Researcher: The target is a bacterial MqsA family antitoxin from a type II toxin-antitoxin system. The site combines strands, neighbouring loops and the side of a helix, and the binder is a nanobody, numbered sequentially like the target.

Target: MECVICKHGTTRSDFVTVTLERDNFIVILKQVPADICQNCGEYYLSESVTAEVLQKAEDAVNKGAEVEIIRYVA

Starting binder: QVQLVESGGGLVQAGGSLRLSCAASGYISGIYKMGWYRQAPGKERELVAGIRSSDGATYYADSVKGRFTISRDNAKNTVYLQMNSLKPEDTAVYYCAARDNGIPPKYYWGQGTQVTVSS

Backbone model:
């Protein structure tokens, strides 16, 4: 797939760490599926992966987490 | 909350060298990659070089490959751009940038440092 940021590369599937930080909490999600541009290193999450990441973060906050590290597939 | 301060720009003769530095301060956890962009008058800002925080993988624009080298000193939270064999077409304002791991991702930019390469 063509990278929309640099317009020179194609993406490949890989995994990234996503960090969601707000005033009172930090949630870090590891091993999140992403497409990474081979030319500039920019990464992209699909709409479904984005929704799941946000849901997992919300669930952690609702359990009272101030700092939480979660694996995406766990 | 990341603040980026560039230094090392200036005037240099074609064929010469310069080394740019970018010092990061403030809270920097959650940074995915750092790098250098440049913008010449009347042109769009373009990627020059990037370095991924997790493993140090480097990325270069075709126009600078073999001439420029990006590196990082994690102990000092500093990223460097070694620019060799400079050409007049490298003349631009060079910006340090950092991209976080957030949703949506956020880019943090320095103020820029002028590099002028005379023939």
């Amino acid at each position: 797939m063509e990278c929309v940021i640099c317009k020179h590369g194609t993406t490949r599937s890989d995994f990234v760490t996503v960090t969601l930080e707000r005033d009172n909490f930090i949630v870090i999600l590891k091993q999140v599926p992403a497409d990474i541009c081979q030319n500039c290193g920019e990464y992209y999450l699909s709409e479904s992966v984005t929704a799941e990441v946000l849901q997992k973060a919300e669930d952690a906050v609702n359990k009272g987490a101030e700092v939480e590290i979660i694996r995406y597939v766990a | 909350q990341v603040q980026l301060v560039e230094s090392g720009g200036g005037l240099v003769q074609a064929g010469g060298s310069l080394r740019l530095s970018c010092a990061a301060s403030g809270y920097i956890s959650g940074i995915y990659k750092m790098g250098w962009y440049r913008q010449a008058p009347g042109k769009e800002r373009e990627l020059v070089a990037g370095i991924r925080s997790s493993d140090g993988a480097t990325y270069y624009a075709d126009s600078v490959k073999g001439r420029f080298t990006i590196s990082r000193d994690n102990a000092k939270n500093t990223v460097y751009l070694q620019m060799n064999s400079l050409k007049p077409e490298d003349t631009a304002v060079y910006y340090c940038a950092a991209r976080d791991n957030g949703i949506p991702p956020k880019y943090y930019w320095g103020q820029g440092t002028q590099v002028t390469v005379s023939s």

Modeller: All structures and outcomes here come from computation, with nothing measured in an assay. Each trial edits the binder and is compared with the running best.

Researcher: The first trial puts histidine in place of Gly102, which grazes target Thr19, and arginine in place of Tyr107, which hydrogen-bonds to target Glu42. Are these CDR3 edits harmful or helpful?

Modeller: Helpful, the predictions say, so both carry forward. His102 rests against target Thr19, while Arg107 meets target Ile5 and forms a salt bridge with Glu42. Added surface and charge pairing may both contribute.

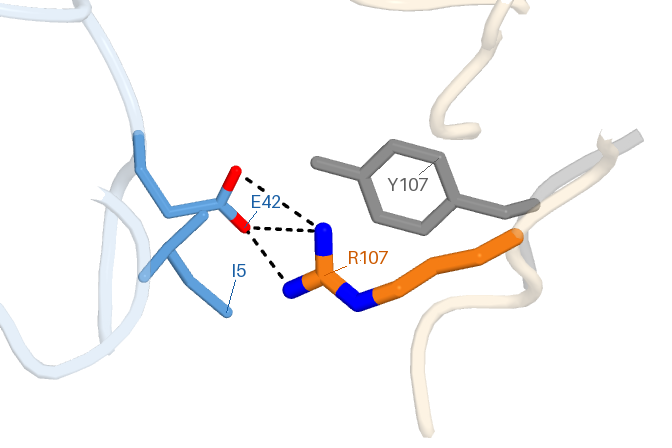
Arginine in place of Tyr107 near target Ile5 and Glu42, with the old side chain gray, the new orange and target residues blue. Dashes in these pictures mark polar contacts in a single prediction; a bond that most other predictions lack is treated as absent in the text.

Researcher: Take threonine in place of Ile28 and serine in place of Gly30, CDR1 residues without steady contacts, plus glycine in place of His102, which lies against target Thr19. Is this a stronger binder?

Modeller: No, it is predicted to be much weaker. Thr28 and Ser30 gain no lasting contact, Gly102 only skims target Thr19, and binder Tyr27 loses its hydrogen bond to target Glu21. Lost histidine packing is one possible cause.

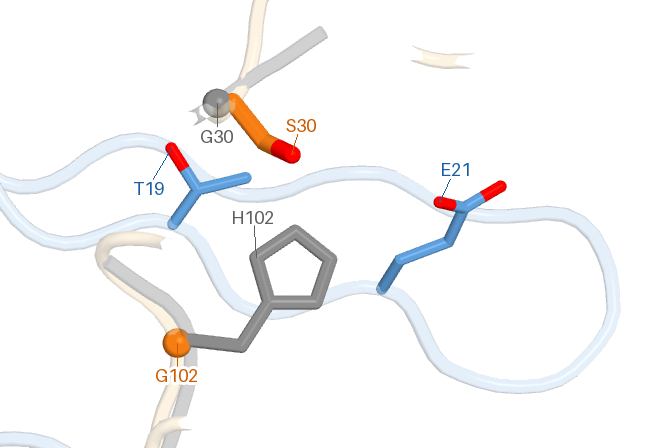
Glycine in place of His102 and serine in place of Gly30, near target Thr19 and Glu21.

Researcher: Consider asparagine in place of Tyr27, leucine in place of Arg99 and tyrosine in place of Ile103. The originals touch, respectively, target Glu21; Glu42 and Tyr43; and Val18, Leu45 and Val53. Does binding drop?

Modeller: Yes, predicted binding drops sharply, and no reliable pose emerges. Leucine cannot reproduce arginine's salt bridge and hydrogen bonds, and tyrosine may crowd the hydrophobic patch.

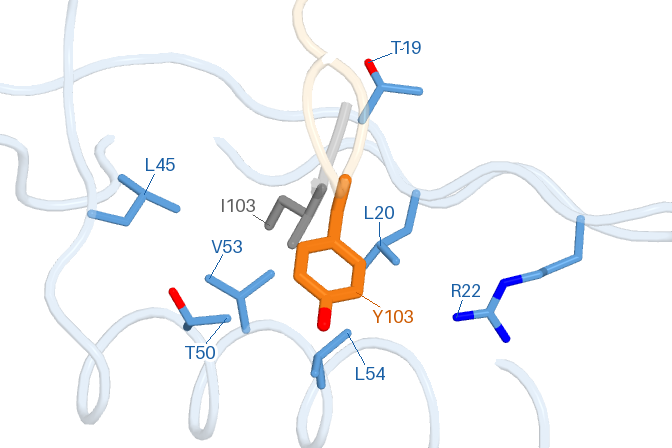
Tyrosine in place of Ile103, overlaid on the earlier pose near target Leu20, Leu45 and Val53.

Researcher: Do lysine in place of Tyr27, which contacts target Glu21, and glutamine in place of Tyr59, a CDR2 residue covering target Asn39, Cys40 and Gly41, favour or disfavour binding?

Modeller: They strongly disfavour predicted binding, leaving the placement uncertain. The target loop may need a flat ring against it, though the edits are not separated.

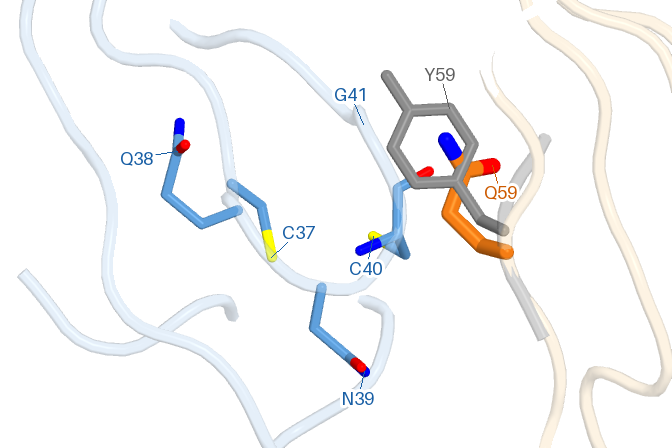
Glutamine in place of Tyr59, near target Asn39, Cys40 and Gly41.

Researcher: Would phenylalanine in place of Tyr59, on that loop, and leucine in place of Asn101, which hydrogen-bonds to target Thr17 and Thr19, strengthen the grip?

Modeller: No, the modelled grip is far weaker, with no dependable arrangement. The ring survives, so suspicion falls on its missing hydroxyl or the loss of asparagine's polar side chain.

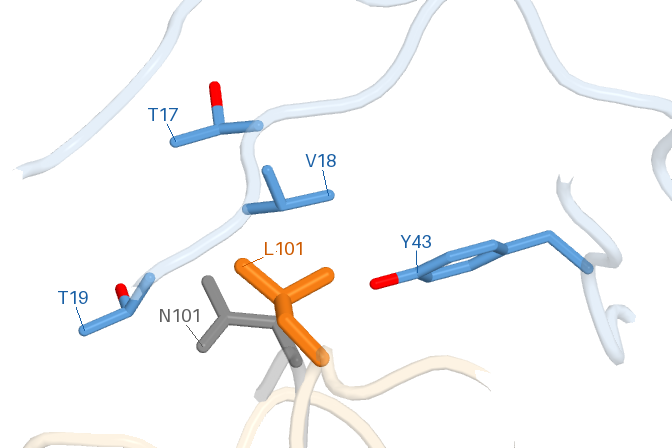
Leucine in place of Asn101, overlaid on the earlier pose near target Thr17, Val18 and Thr19.

Researcher: Take arginine in place of Lys33, in CDR1, and tyrosine in place of Arg107. Both originals pair with target Glu42, and they touch target Gly41 and Ile5 respectively. Is this stronger than the running best?

Modeller: No, far weaker in the prediction. Arg33 keeps the salt bridge and bonds to the backbone of target Cys40, but Tyr107 offers Glu42 only a hydrogen bond. Less positive charge here may matter.

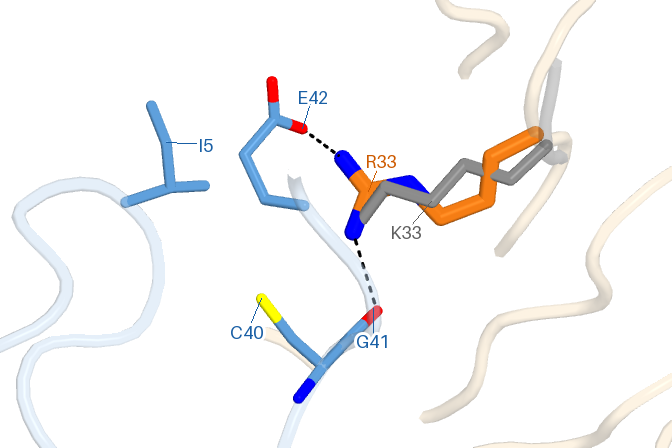
Arginine in place of Lys33, near target Cys40, Gly41 and Glu42.

Researcher: Are serine in place of Tyr59, isoleucine in place of Arg99 and aspartate in place of Asn101 harmful or helpful? The originals hold the target's Cys40 loop, Glu42 and Tyr43, and Thr17 to Thr19, respectively.

Modeller: Very harmful, computationally, with no settled pose. A ring, a positive charge and a hydrogen-bond donor vanish together, and any could be responsible.

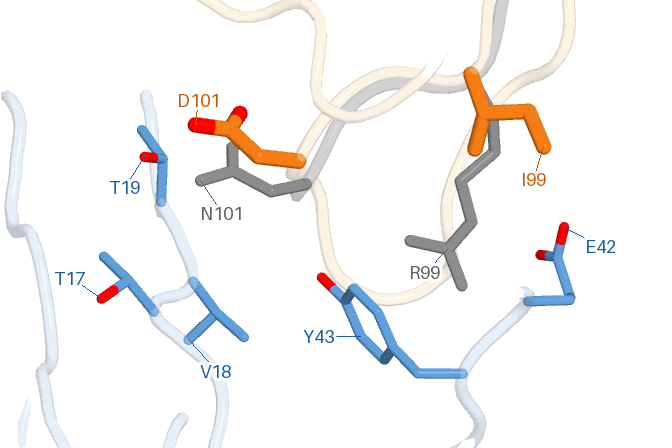
Aspartate in place of Asn101 and isoleucine in place of Arg99, overlaid on the earlier pose near target Thr17, Thr19, Glu42 and Tyr43.

Researcher: Tyr32, in CDR1, lies against target Gly41 and Tyr43 and hydrogen-bonds to the Gly41 backbone. Does phenylalanine in place of Tyr32 make a stronger binder?

Modeller: No, a much weaker one is predicted, without a trustworthy pose. Only the hydroxyl is removed, which suggests that its hydrogen bond anchors the binder.

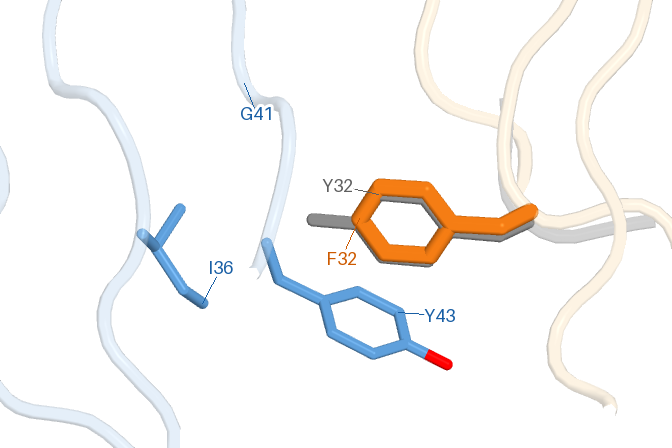
Phenylalanine in place of Tyr32, near target Ile36, Gly41 and Tyr43.

Researcher: Judge threonine in place of Asp100, a CDR3 residue that just brushes target Tyr43. Does binding drop?

Modeller: No, predicted binding climbs, and this becomes the running best. Thr100 makes no steady contact, but binder Ser29 and His102 now hydrogen-bond to target Glu21, while Tyr27 lets go. The effect seems indirect, perhaps through loop shape or less negative charge near an acidic site.

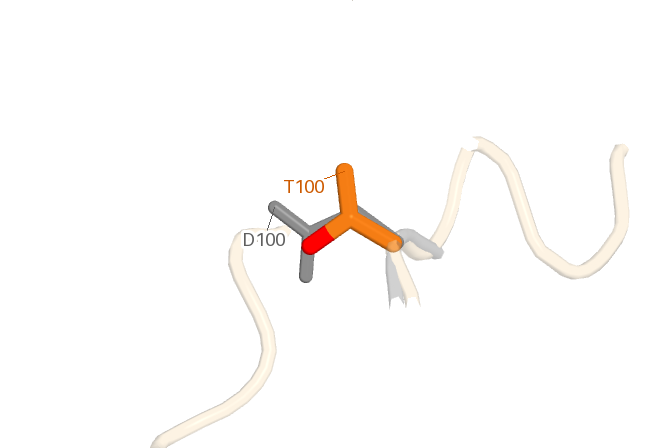
Threonine in place of Asp100, with no target residue close enough to draw.

Researcher: Comment on arginine in place of Tyr27, now without steady contact, and aspartate in place of Ser29, which bonds to target Glu21. Do they favour binding?

Modeller: They disfavour it in the model. Arg27 gains a salt bridge with target Glu21, but Asp29 loses the hydrogen bond and may repel that glutamate.

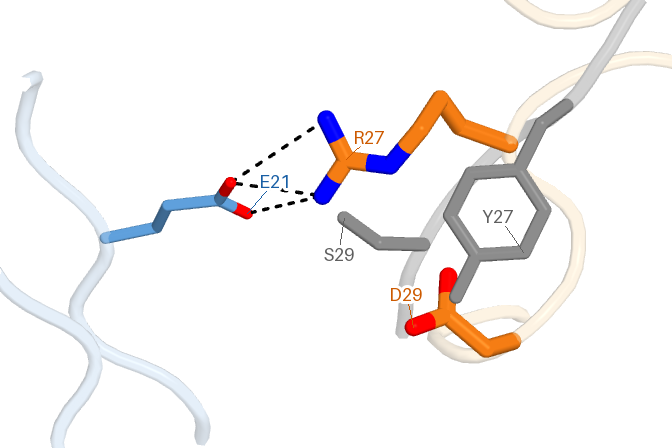
Arginine in place of Tyr27 and aspartate in place of Ser29, near target Glu21.

Researcher: Would leucine in place of Tyr32, tyrosine in place of Arg52 in CDR2, and valine in place of Arg107 strengthen the grip? The originals respectively bond to target Gly41, graze Ile36 and pair with Glu42.

Modeller: No, the predicted grip weakens greatly, and the docking is unresolved. Losing both the hydroxyl at 32 and a salt bridge could explain it.

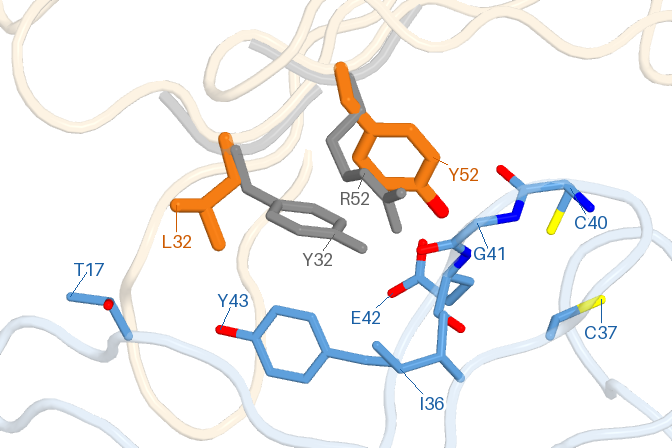
Leucine in place of Tyr32 and tyrosine in place of Arg52, overlaid on the earlier pose near target Ile36, Gly41 and Tyr43.

Researcher: With arginine in place of Tyr32 and aspartate in place of Tyr59, both rings touching target Gly41, is the variant stronger than the running best?

Modeller: No, it is computed to be far weaker, with no convincing placement. Charged side chains probably substitute poorly for rings lying against this surface.

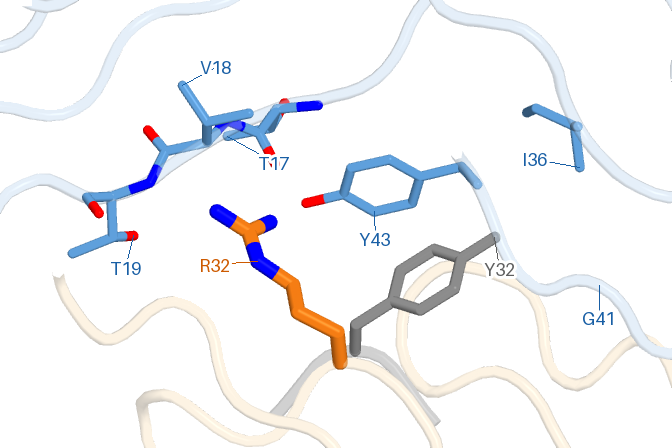
Arginine in place of Tyr32, overlaid on the earlier pose near target Ile36, Gly41 and Tyr43.

Researcher: Are serine in place of Asn101, which holds target Thr17 to Thr19, and serine in place of His102, which contacts target Thr19 and Glu21, harmful or helpful?

Modeller: Harmful, by prediction. Ser101 still bonds to target Thr19 and gains a bond to Tyr43, but loses Thr17 and Val18, while Ser102 loses Glu21. Shorter side chains apparently span less of the strand.

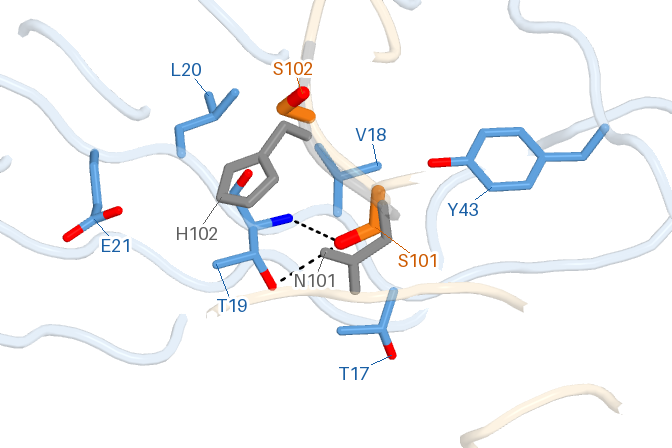
Serine in place of both Asn101 and His102, near target Thr17, Thr19 and Glu21.

Researcher: Take leucine in place of Tyr32, phenylalanine in place of Arg52 and tyrosine in place of Asn101. The originals respectively bond to target Gly41, skim Ile36 and hold Thr17 to Thr19. Is this a stronger binder?

Modeller: No, predicted binding is much weaker, and the pose is doubtful. The hydroxyl at 32 is gone, and a ring may not fit at 101.

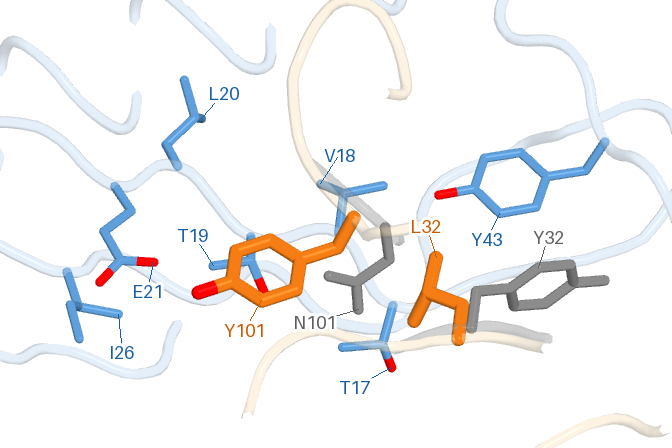
Tyrosine in place of Asn101 and leucine in place of Tyr32, overlaid on the earlier pose near target Thr17, Thr19 and Tyr43.

Researcher: Judge lysine in place of Tyr27 and serine in place of Gly30, neither in steady contact, with valine in place of Ile103, which meets target Val18, Leu45 and Val53. Does binding drop?

Modeller: No, modelled binding rises, and all three carry forward. Lys27 forms a salt bridge with target Glu21 as binder Ser29 releases it, and Ser30 grazes target Thr19 and Glu21. Val103 keeps target Val18 and Leu45 but loses Val53. The charge pair may help, though no edit is isolated.

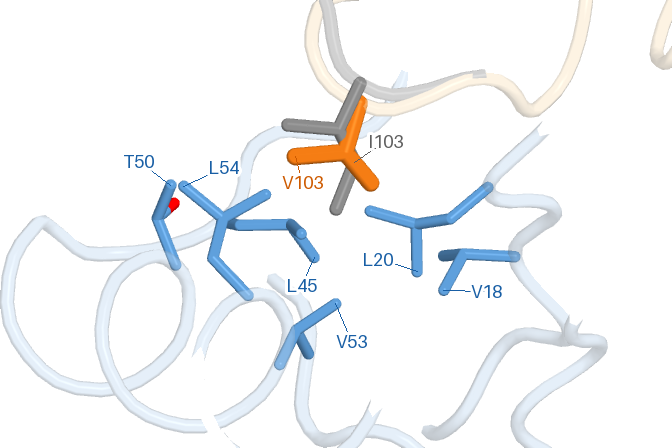
Valine in place of Ile103, near target Val18, Leu45 and Val53.

Researcher: Do glutamine in place of Arg99, leucine in place of Asn101 and lysine in place of Arg107 favour binding? Both arginines pair with target Glu42, Arg99 also bonds to target Tyr43, and Asn101 holds target Thr17 to Thr19.

Modeller: They heavily disfavour it in the prediction, which finds no reliable complex. Lysine preserves one charge, but the lost charge at 99 and amide at 101 are plausible causes.

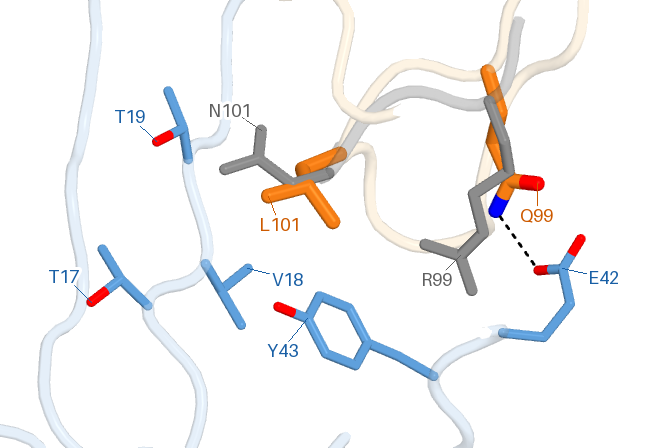
Leucine in place of Asn101 and glutamine in place of Arg99, near target Thr17, Thr19, Glu42 and Tyr43.

Researcher: Would threonine in place of Asn101, which bonds to target Thr17 and Thr19 and touches Val18, strengthen the grip?

Modeller: No, the expected grip is far weaker. Thr101 keeps target Val18 and Thr19 but, like serine, misses Thr17. Asparagine's reach to that backbone seems important.

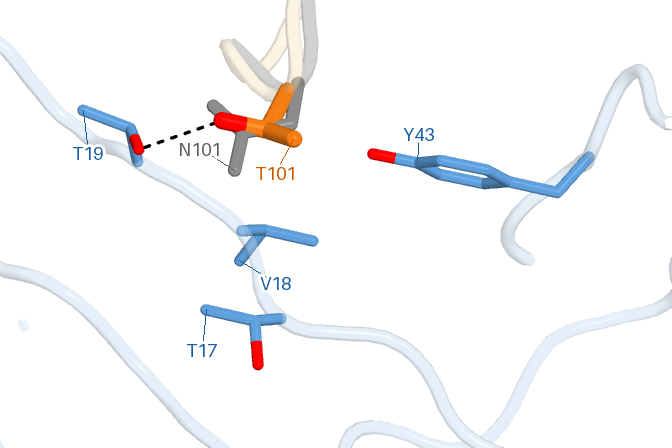
Threonine in place of Asn101, near target Thr17, Val18 and Thr19.

Researcher: With leucine in place of Tyr32, which bonds to target Gly41 and leans on Tyr43, is the variant stronger than the running best?

Modeller: No, it is predicted to be far weaker, with no secure pose. As with phenylalanine, hydrophobic bulk apparently cannot replace the hydrogen bond.

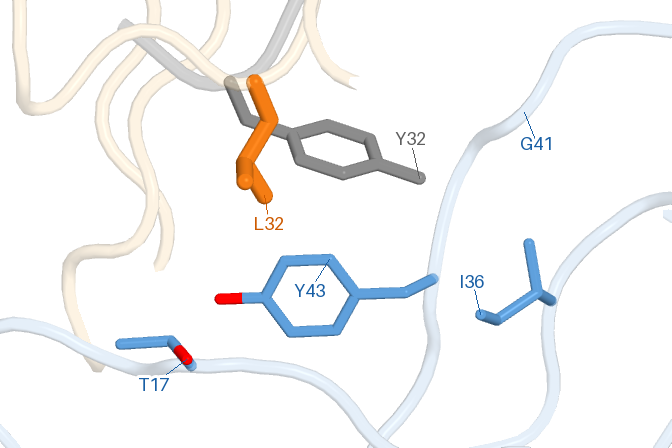
Leucine in place of Tyr32, near target Ile36, Gly41 and Tyr43.

Researcher: Which design is best overall?

Modeller: The one carrying Lys27, Ser30, Thr100, His102, Val103 and Arg107. Its predicted binding far exceeds the starting design's, with a confidently modelled interface.

Final binder: QVQLVESGGGLVQAGGSLRLSCAASGKISSIYKMGWYRQAPGKERELVAGIRSSDGATYYADSVKGRFTISRDNAKNTVYLQMNSLKPEDTAVYYCAARTNHVPPKRYWGQGTQVTVSS

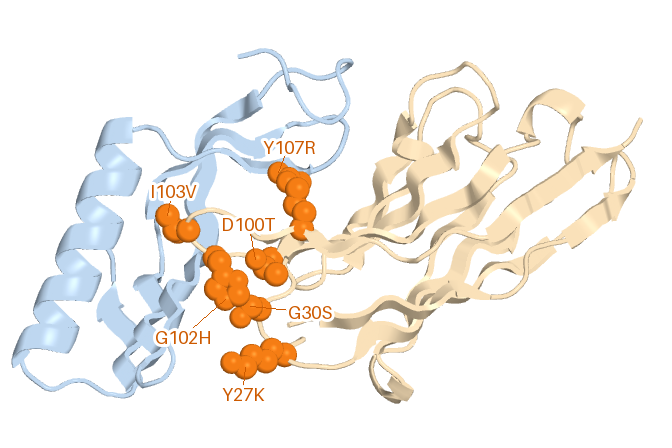
The final complex, with the target pale blue, the binder pale orange and side chains differing from the start as orange spheres.

Researcher: What does this target want from a binder?

Modeller: Single edits give the clearest evidence: the predictions favour tyrosine at 32 for the target's Gly41 backbone, asparagine at 101 for its Thr17 to Thr19 strand, and threonine over aspartate at 100.

With less certainty, they favour Lys33, Arg99 and Arg107 around target Glu42, and Lys27 and His102 beside target Glu21. They also favour Tyr59 over the target's Cys40 loop and a modest aliphatic side chain at 103 against target Val18 and Leu45. They argue against removing the hydroxyl at 32, replacing the amide at 101, stripping positive charge from around target Glu42, or adding an acid beside target Glu21.